The target, an RNA polymerase sigma-70 region 4 domain-containing protein from Methanobrevibacter sp.: MVSNIVKLAKIALADVDRAKVVALIDCINLTNQEKEIVIKTELEGLRLYDMADNLSLSLDSISHIKQSAMRKIGVYLTQKLQ

The starting binder, a 125-residue nanobody: QVQLVESGGGVVQPGRSLRLSCAASGSLSSFKIIGWYRQAPGKQRELVASIFTEVGITNYADSVKGRFTISRDNSKNTMYLQMNSLKPEDTAVYYCYASRSLLPLIFGDPDGIYWGQGTQVTVSS

Predicted complex (target, then binder):
């Protein structure tokens, strides 16, 4: 169900070098909301429903925003290594 | 600690094929990304092909798409580059590489990237 491009993004974000992970996120053209959701859920371990509650958005909206962000990260990884 | 050794280079006529091999002294399955770069005289090193090992995504430079195929055989700790329909523009030293993390290549950090010594490919009449 999770696409290979999103899987690639998860692998990169799980790197132990957290400074490089943050630098990667900052290099990508993400919205502020996309960055917050990625950092909170992938680096800090919050669940999507926690983010929906924190941001007063529907779970559907949070899920869509995160999927967009994760896809952007995965695409960036493949393009940067061309 | 990990050593990468390329072989299979040579001199061939345009339109012909070559297969490059890269043997690793350690397990290729421990790397997050493996692949091939090339460098022609007076030019910058360019990515040719890569495999993101855990997800199996392959990536190719536009100039080689449809002609080159990267592959690996984990049981032999060897990766390959099949090069078909070779052109004079493909003339370069070909290097294999491997990294245990995706991020060193993104940020140009040489510590974590293993390189072979290179094999010459020359395509000329």

The site is largely helical and hydrophobic. The binder's CDR2 loop lies against target N4, I5, K7, L8 and I11 and reaches T78 and L81. CDR3 covers the target's helical stretches around L24 and L77, and a loop carrying the acidic D15 and D17. Numbering runs sequentially along each chain, not by an antibody scheme, and every change is made in the binder. All structures and effects on binding here are computed rather than measured.

Relative to the starting design, is the mutant with F to L at position 52 and L to F at position 102 a tighter or a looser binder? Far looser, by prediction. F52, in CDR2, rests on target L8, T78 and L81, while L102, in CDR3, meets target L8 and A12. The mutant has no reliable modelled placement, so we cannot trace new contacts or blame either change alone.

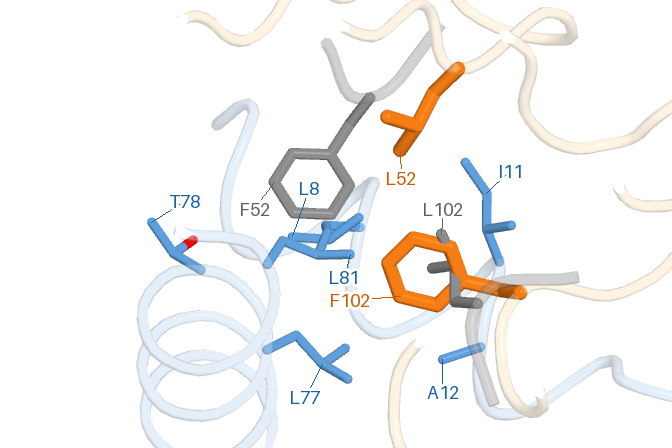
F to L at 52 and L to F at 102 near target L8, A12, T78 and L81, with old side chains gray, new ones orange and target residues blue. These views use one predicted model apiece and draw its polar contacts as dashes; the text counts only contacts that most of the models share.

Would E to Q at position 54 be a step backward? No, predicted binding stands still. This CDR2 residue leans on target I11 as either acid or amide, suggesting that its charge matters little. We keep E54.

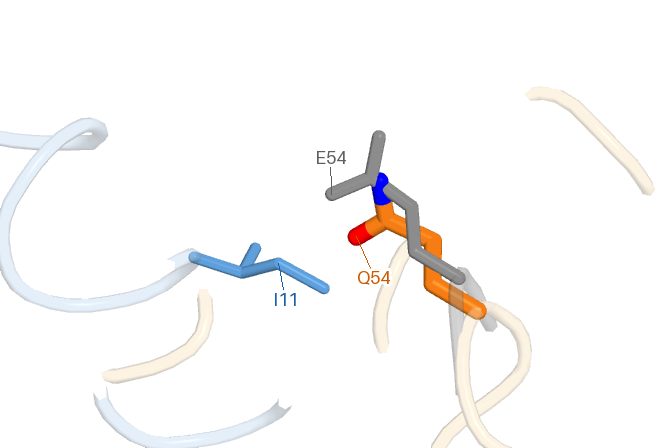
E to Q at 54, beside target I11.

Could you tell me whether F to W at position 52 improves affinity? No, predicted affinity drops. The model cannot place this mutant with confidence. Tryptophan's larger ring may be too much for the space among target L8, T78 and L81.

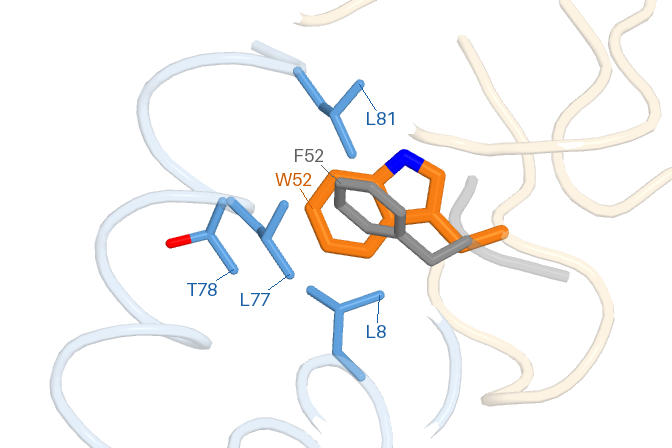
F to W at 52, among target L8, L77, T78 and L81.

True or false: I to L at position 57 changes binding very little. True, as modelled. In CDR2, isoleucine packs against target N4 and I5, whereas leucine only grazes I5, L8 and T78. The position seems to tolerate a looser hydrophobic fit, but with nothing gained, I57 stays.

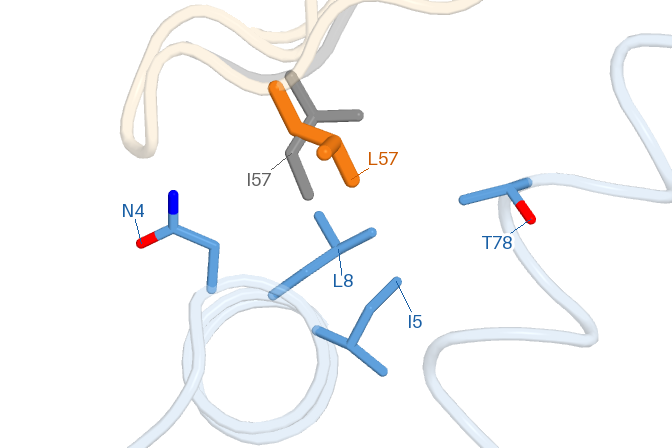
I to L at 57, near target N4, I5, L8 and T78.

Does S to R at position 101 leave the binder better or worse off? Better, in predicted binding. This CDR3 serine hydrogen-bonds to target D15, and arginine forms a salt bridge there instead. Pairing opposite charges plausibly outweighs the contact lost between binder L102 and target L8. This mutant becomes the running best.

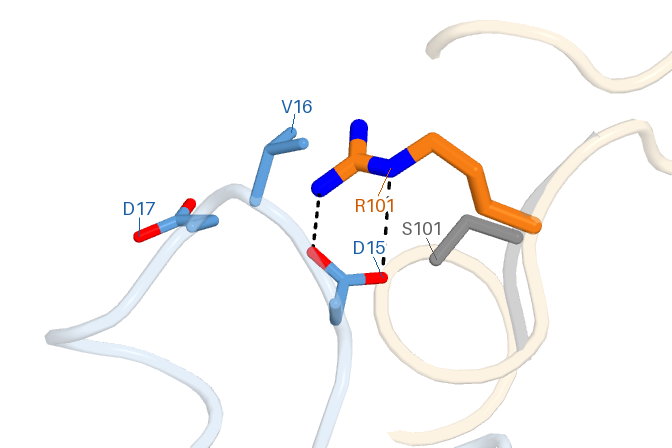
S to R at 101, beside target D15, V16 and D17.

Verdict on F to N at position 52? Highly detrimental to predicted binding. No dependable placement emerges, but a small polar amide is probably a poor substitute for a ring lying between target L8 and L81.

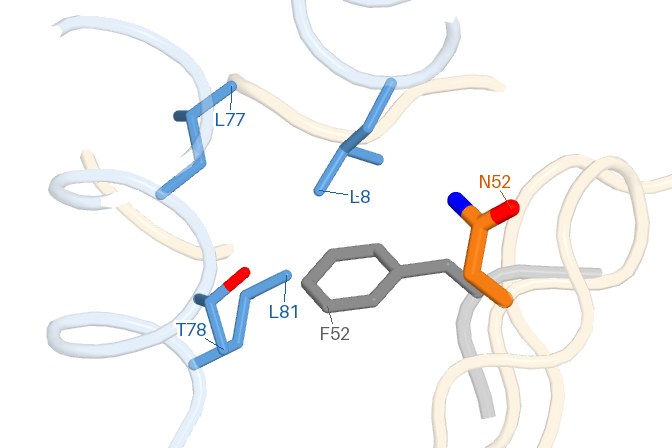
F to N at 52, among target L8, L77, T78 and L81.

Relative to the running best, does L to I at position 102 give a tighter or a looser binder? Tighter, the model predicts. Both side chains touch target I11 and A12, so the contacts do not explain the gain. Perhaps branching nearer the backbone suits the CDR3 loop's shape. I102 joins R101 in the running best.

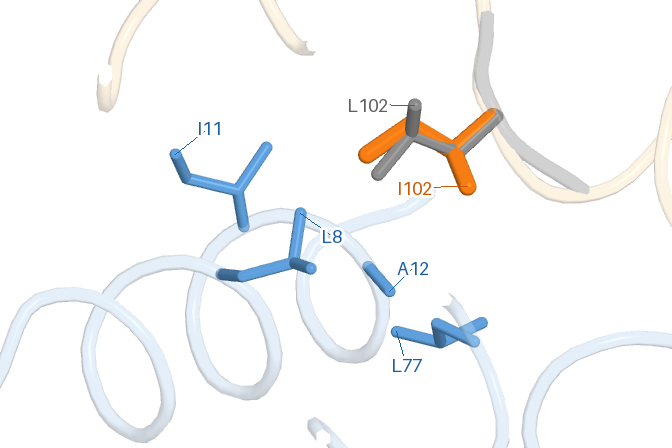
L to I at 102, near target L8, I11, A12 and L77.

Would V to I at position 55 be a step backward? Yes, predicted binding worsens. In CDR2, V55 packs against target N4, K7 and L8, and its backbone hydrogen-bonds to N4. Isoleucine keeps the packing but loses the bond, as though one extra carbon nudges the backbone away.

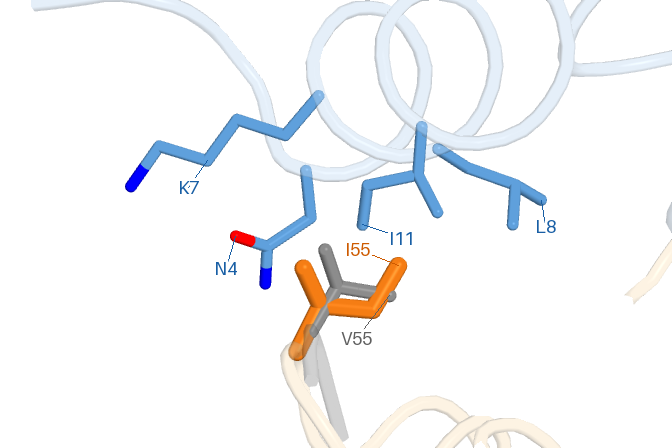
V to I at 55, against target N4, K7, L8 and I11.

Can you say whether L to M at position 103 improves affinity? No, computed affinity drops sharply. L103, in CDR3, nestles against target D15, K20 and V21. Methionine keeps these and adds A12 and L24, while binder D109 stops packing on target K20. Touching more residues is not enough, and leucine's branched shape may simply fit better.

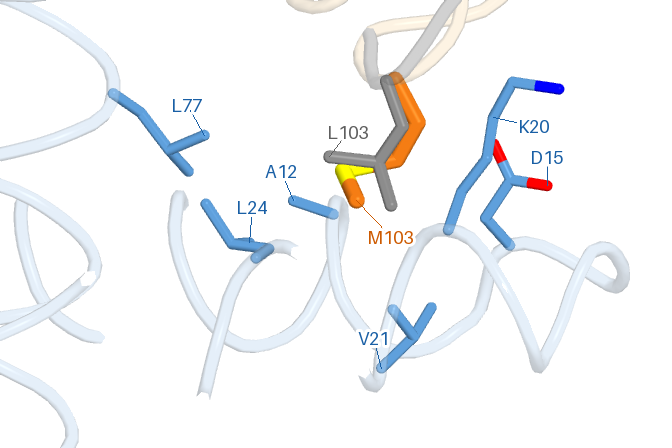
L to M at 103, among target A12, D15, K20, V21 and L24.

True or false: V to R at position 55 changes binding very little. False; modelled binding deteriorates badly. Arginine loses the hydrogen bond to target N4 and packs only against K7, itself positively charged. Binder K32, F52 and I57 each lose a contact too, and R101 comes close to the like charge of target K20. The long side chain seems to unsettle the wider interface.

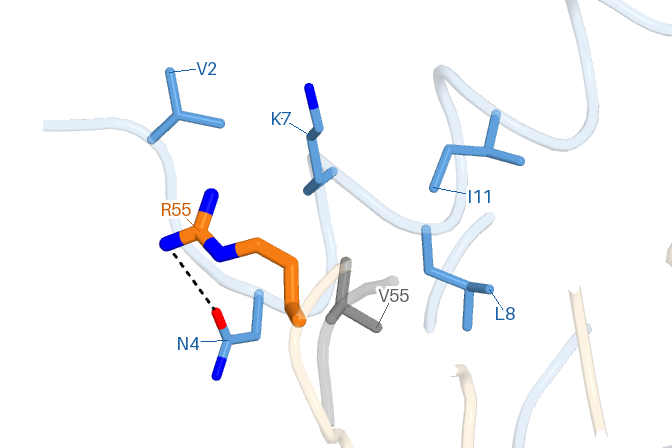
R replacing V at 55, near target N4, K7, L8 and I11.

Tell me whether N to G at position 59, together with R to P at position 101, leaves binding better or worse. Much worse, by prediction. In CDR2, N59 rests on target T78, whereas glycine just brushes L81. Proline gives up the salt bridge and scarcely reaches target D15. Either loss could matter, as could the altered backbone flexibility.

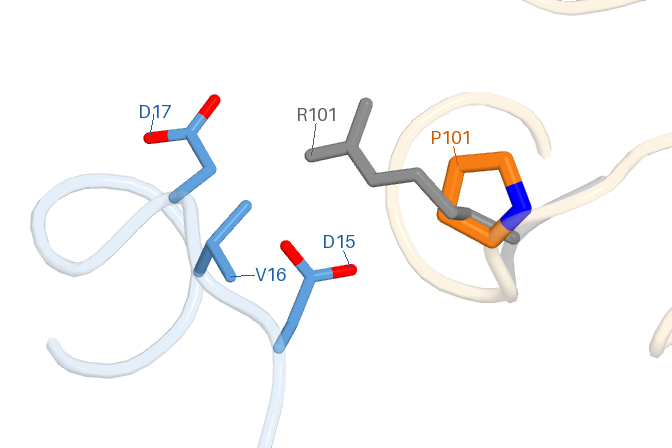
R to P at 101, beside target D15, V16 and D17.

Verdict on F to I at position 52? Detrimental, the model says. Isoleucine still meets target L8 and L81 but misses T78, and binder V55, I57 and I102 each shed a contact. Being hydrophobic appears insufficient here without phenylalanine's size and flat shape.

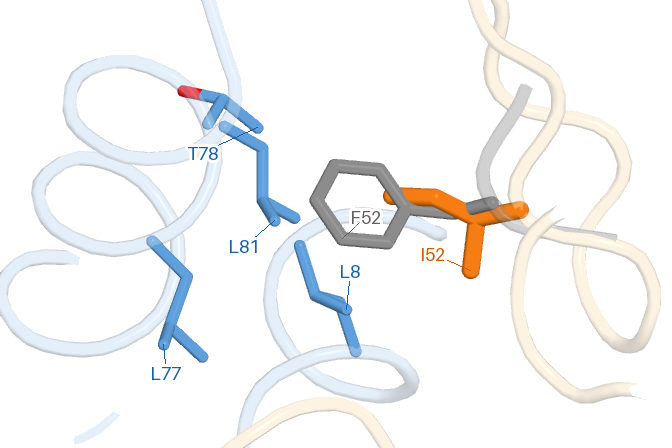
F to I at 52, among target L8, L77, T78 and L81.

With I to M at position 57 and F to L at position 107, is the binder tighter or looser? Predicted to be far looser. Methionine keeps target N4 and I5 but lets go of L8. In CDR3, F107 spans target K20, A23 and L24, while leucine reaches only K20. Binder V55 also loses its hydrogen bond. Reduced coverage of both helices may be responsible, though we cannot separate the two changes.

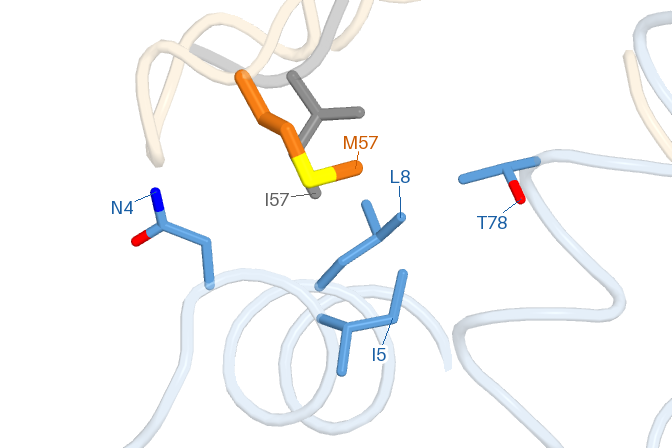
I to M at 57, near target N4, I5, L8 and T78.

Would I to E at position 102, with L to G at position 103, be a step backward? Yes, a long one for predicted binding. The model finds no trustworthy arrangement for the complex. Presumably it hurts to bring a charge to target I11 and A12 while removing the side chain that meets D15, K20 and V21.

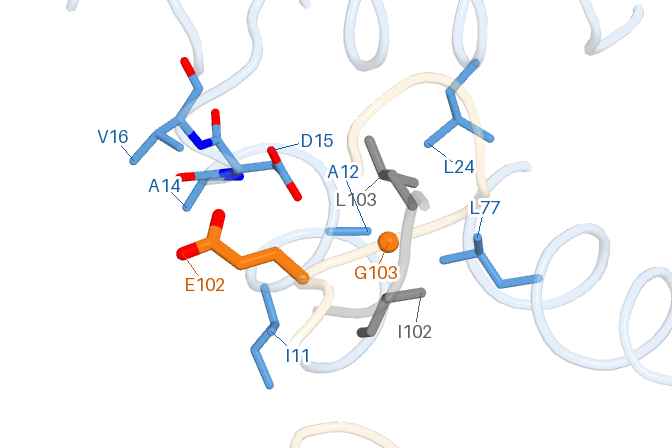
I to E at 102 and L to G at 103, laid onto the earlier design's pose near target I11, A12, D15 and L24.

Could you tell me whether S to E at position 50, with L to T at position 103, improves affinity? No, expected affinity falls steeply. In CDR2, S50 hardly touches target L81, and glutamate gains a salt bridge to K80. But threonine loses leucine's packing on target D15, K20 and V21, and binder I33 and F52 come away from target L81. One new charge pair apparently cannot repay the lost packing.

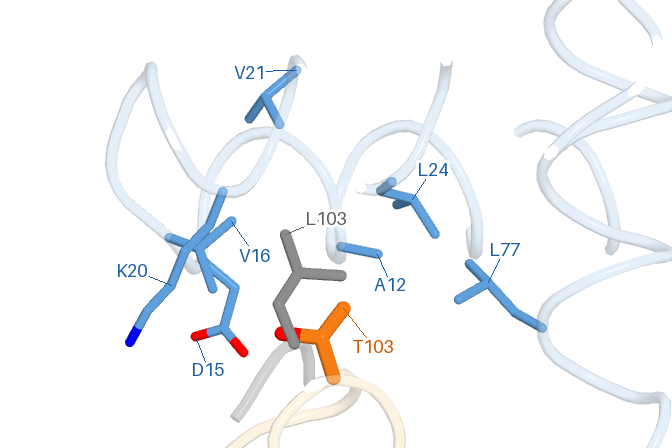
L to T at 103, near target A12, D15, V16, K20 and V21.

True or false: V to F at position 55 changes binding very little. False; computed binding deteriorates greatly. The ring touches target N4, K7 and I11, but the L8 contact and the backbone hydrogen bond are gone, and binder I57 leaves target I5. Again, a residue larger than valine seems not to fit.

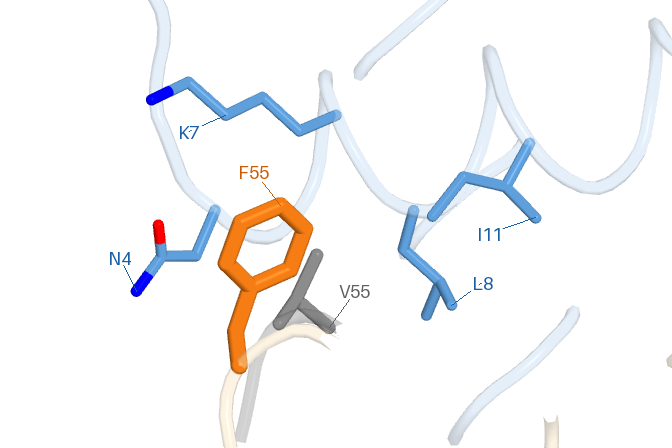
V to F at 55, against target N4, K7, L8 and I11.

Do I to V at position 57 and L to N at position 103 leave binding better or worse? Far worse, as modelled. Of target N4, I5 and L8, valine retains only N4. Asparagine hydrogen-bonds to the backbone of target A12 but abandons K20 and V21. Both changes give up hydrophobic contact, which the new bond probably cannot replace.

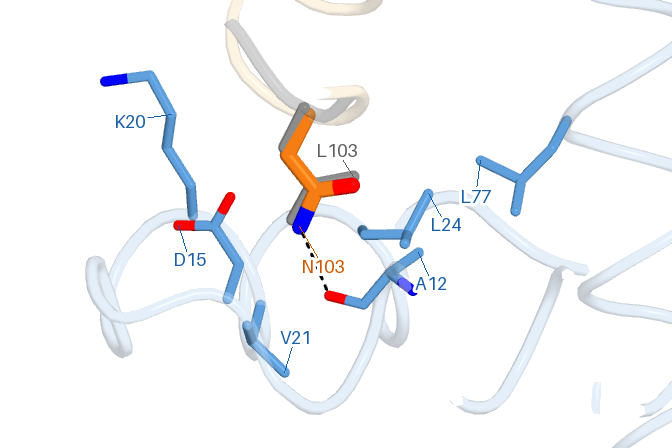
L to N at 103, near target A12, D15, K20 and V21.

Verdict on N to P at position 59, with L to V at position 105? Beneficial for predicted binding. Proline keeps target T78 and adds L81, while the shorter valine, in CDR3, largely withdraws from L81. Binder F52 gains target L77, and R101 adds a salt bridge to D17, though it also nears K20. Binder I33 and I102 each lose a contact. Proline's nonpolar ring may suit this patch, but the credit belongs to the pair, and both are kept.

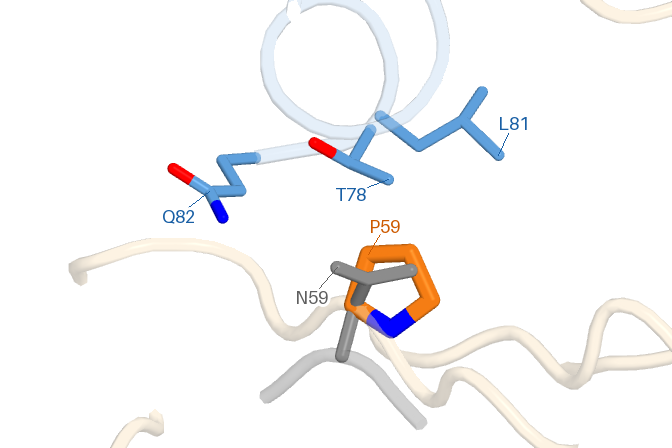
N to P at 59, beside target T78, L81 and Q82.

The best design overall therefore carries P59, R101, I102 and V105, and is predicted to bind far better than the start, with a confidently modelled interface.

Its sequence: QVQLVESGGGVVQPGRSLRLSCAASGSLSSFKIIGWYRQAPGKQRELVASIFTEVGITPYADSVKGRFTISRDNSKNTMYLQMNSLKPEDTAVYYCYASRRILPVIFGDPDGIYWGQGTQVTVSS

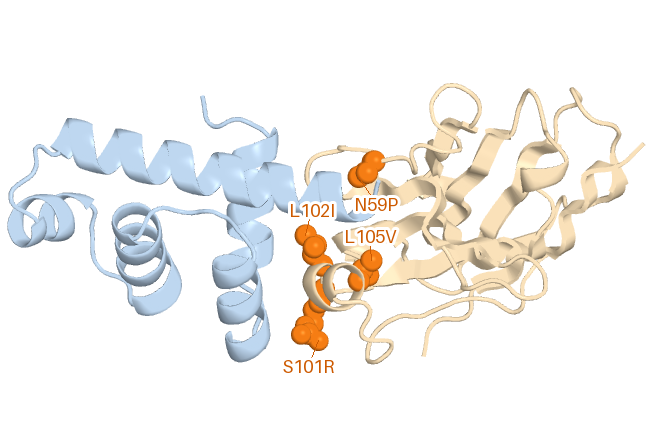
The final complex, target pale blue and binder pale orange, with side chains that differ from the start as orange spheres.

So what does this target want from a binder? The predictions favor closely fitted hydrophobic side chains: phenylalanine at 52 against target L8, L77, T78 and L81; valine at 55, with its backbone bonded to target N4; isoleucine at 102 on target I11; and leucine at 103 against target D15, K20 and V21. They also favor arginine at 101 facing the target's acidic loop, and proline at 59 paired with valine at 105.

Binder I106, F107 and D109 complete the modelled grip, with D109 salt-bridged to target K20, though none is tested alone. Positions 54 and 57 each tolerate a conservative change. The predictions argue against enlarging 55, replacing F52 or L103, and trading hydrophobic packing for an isolated polar bond.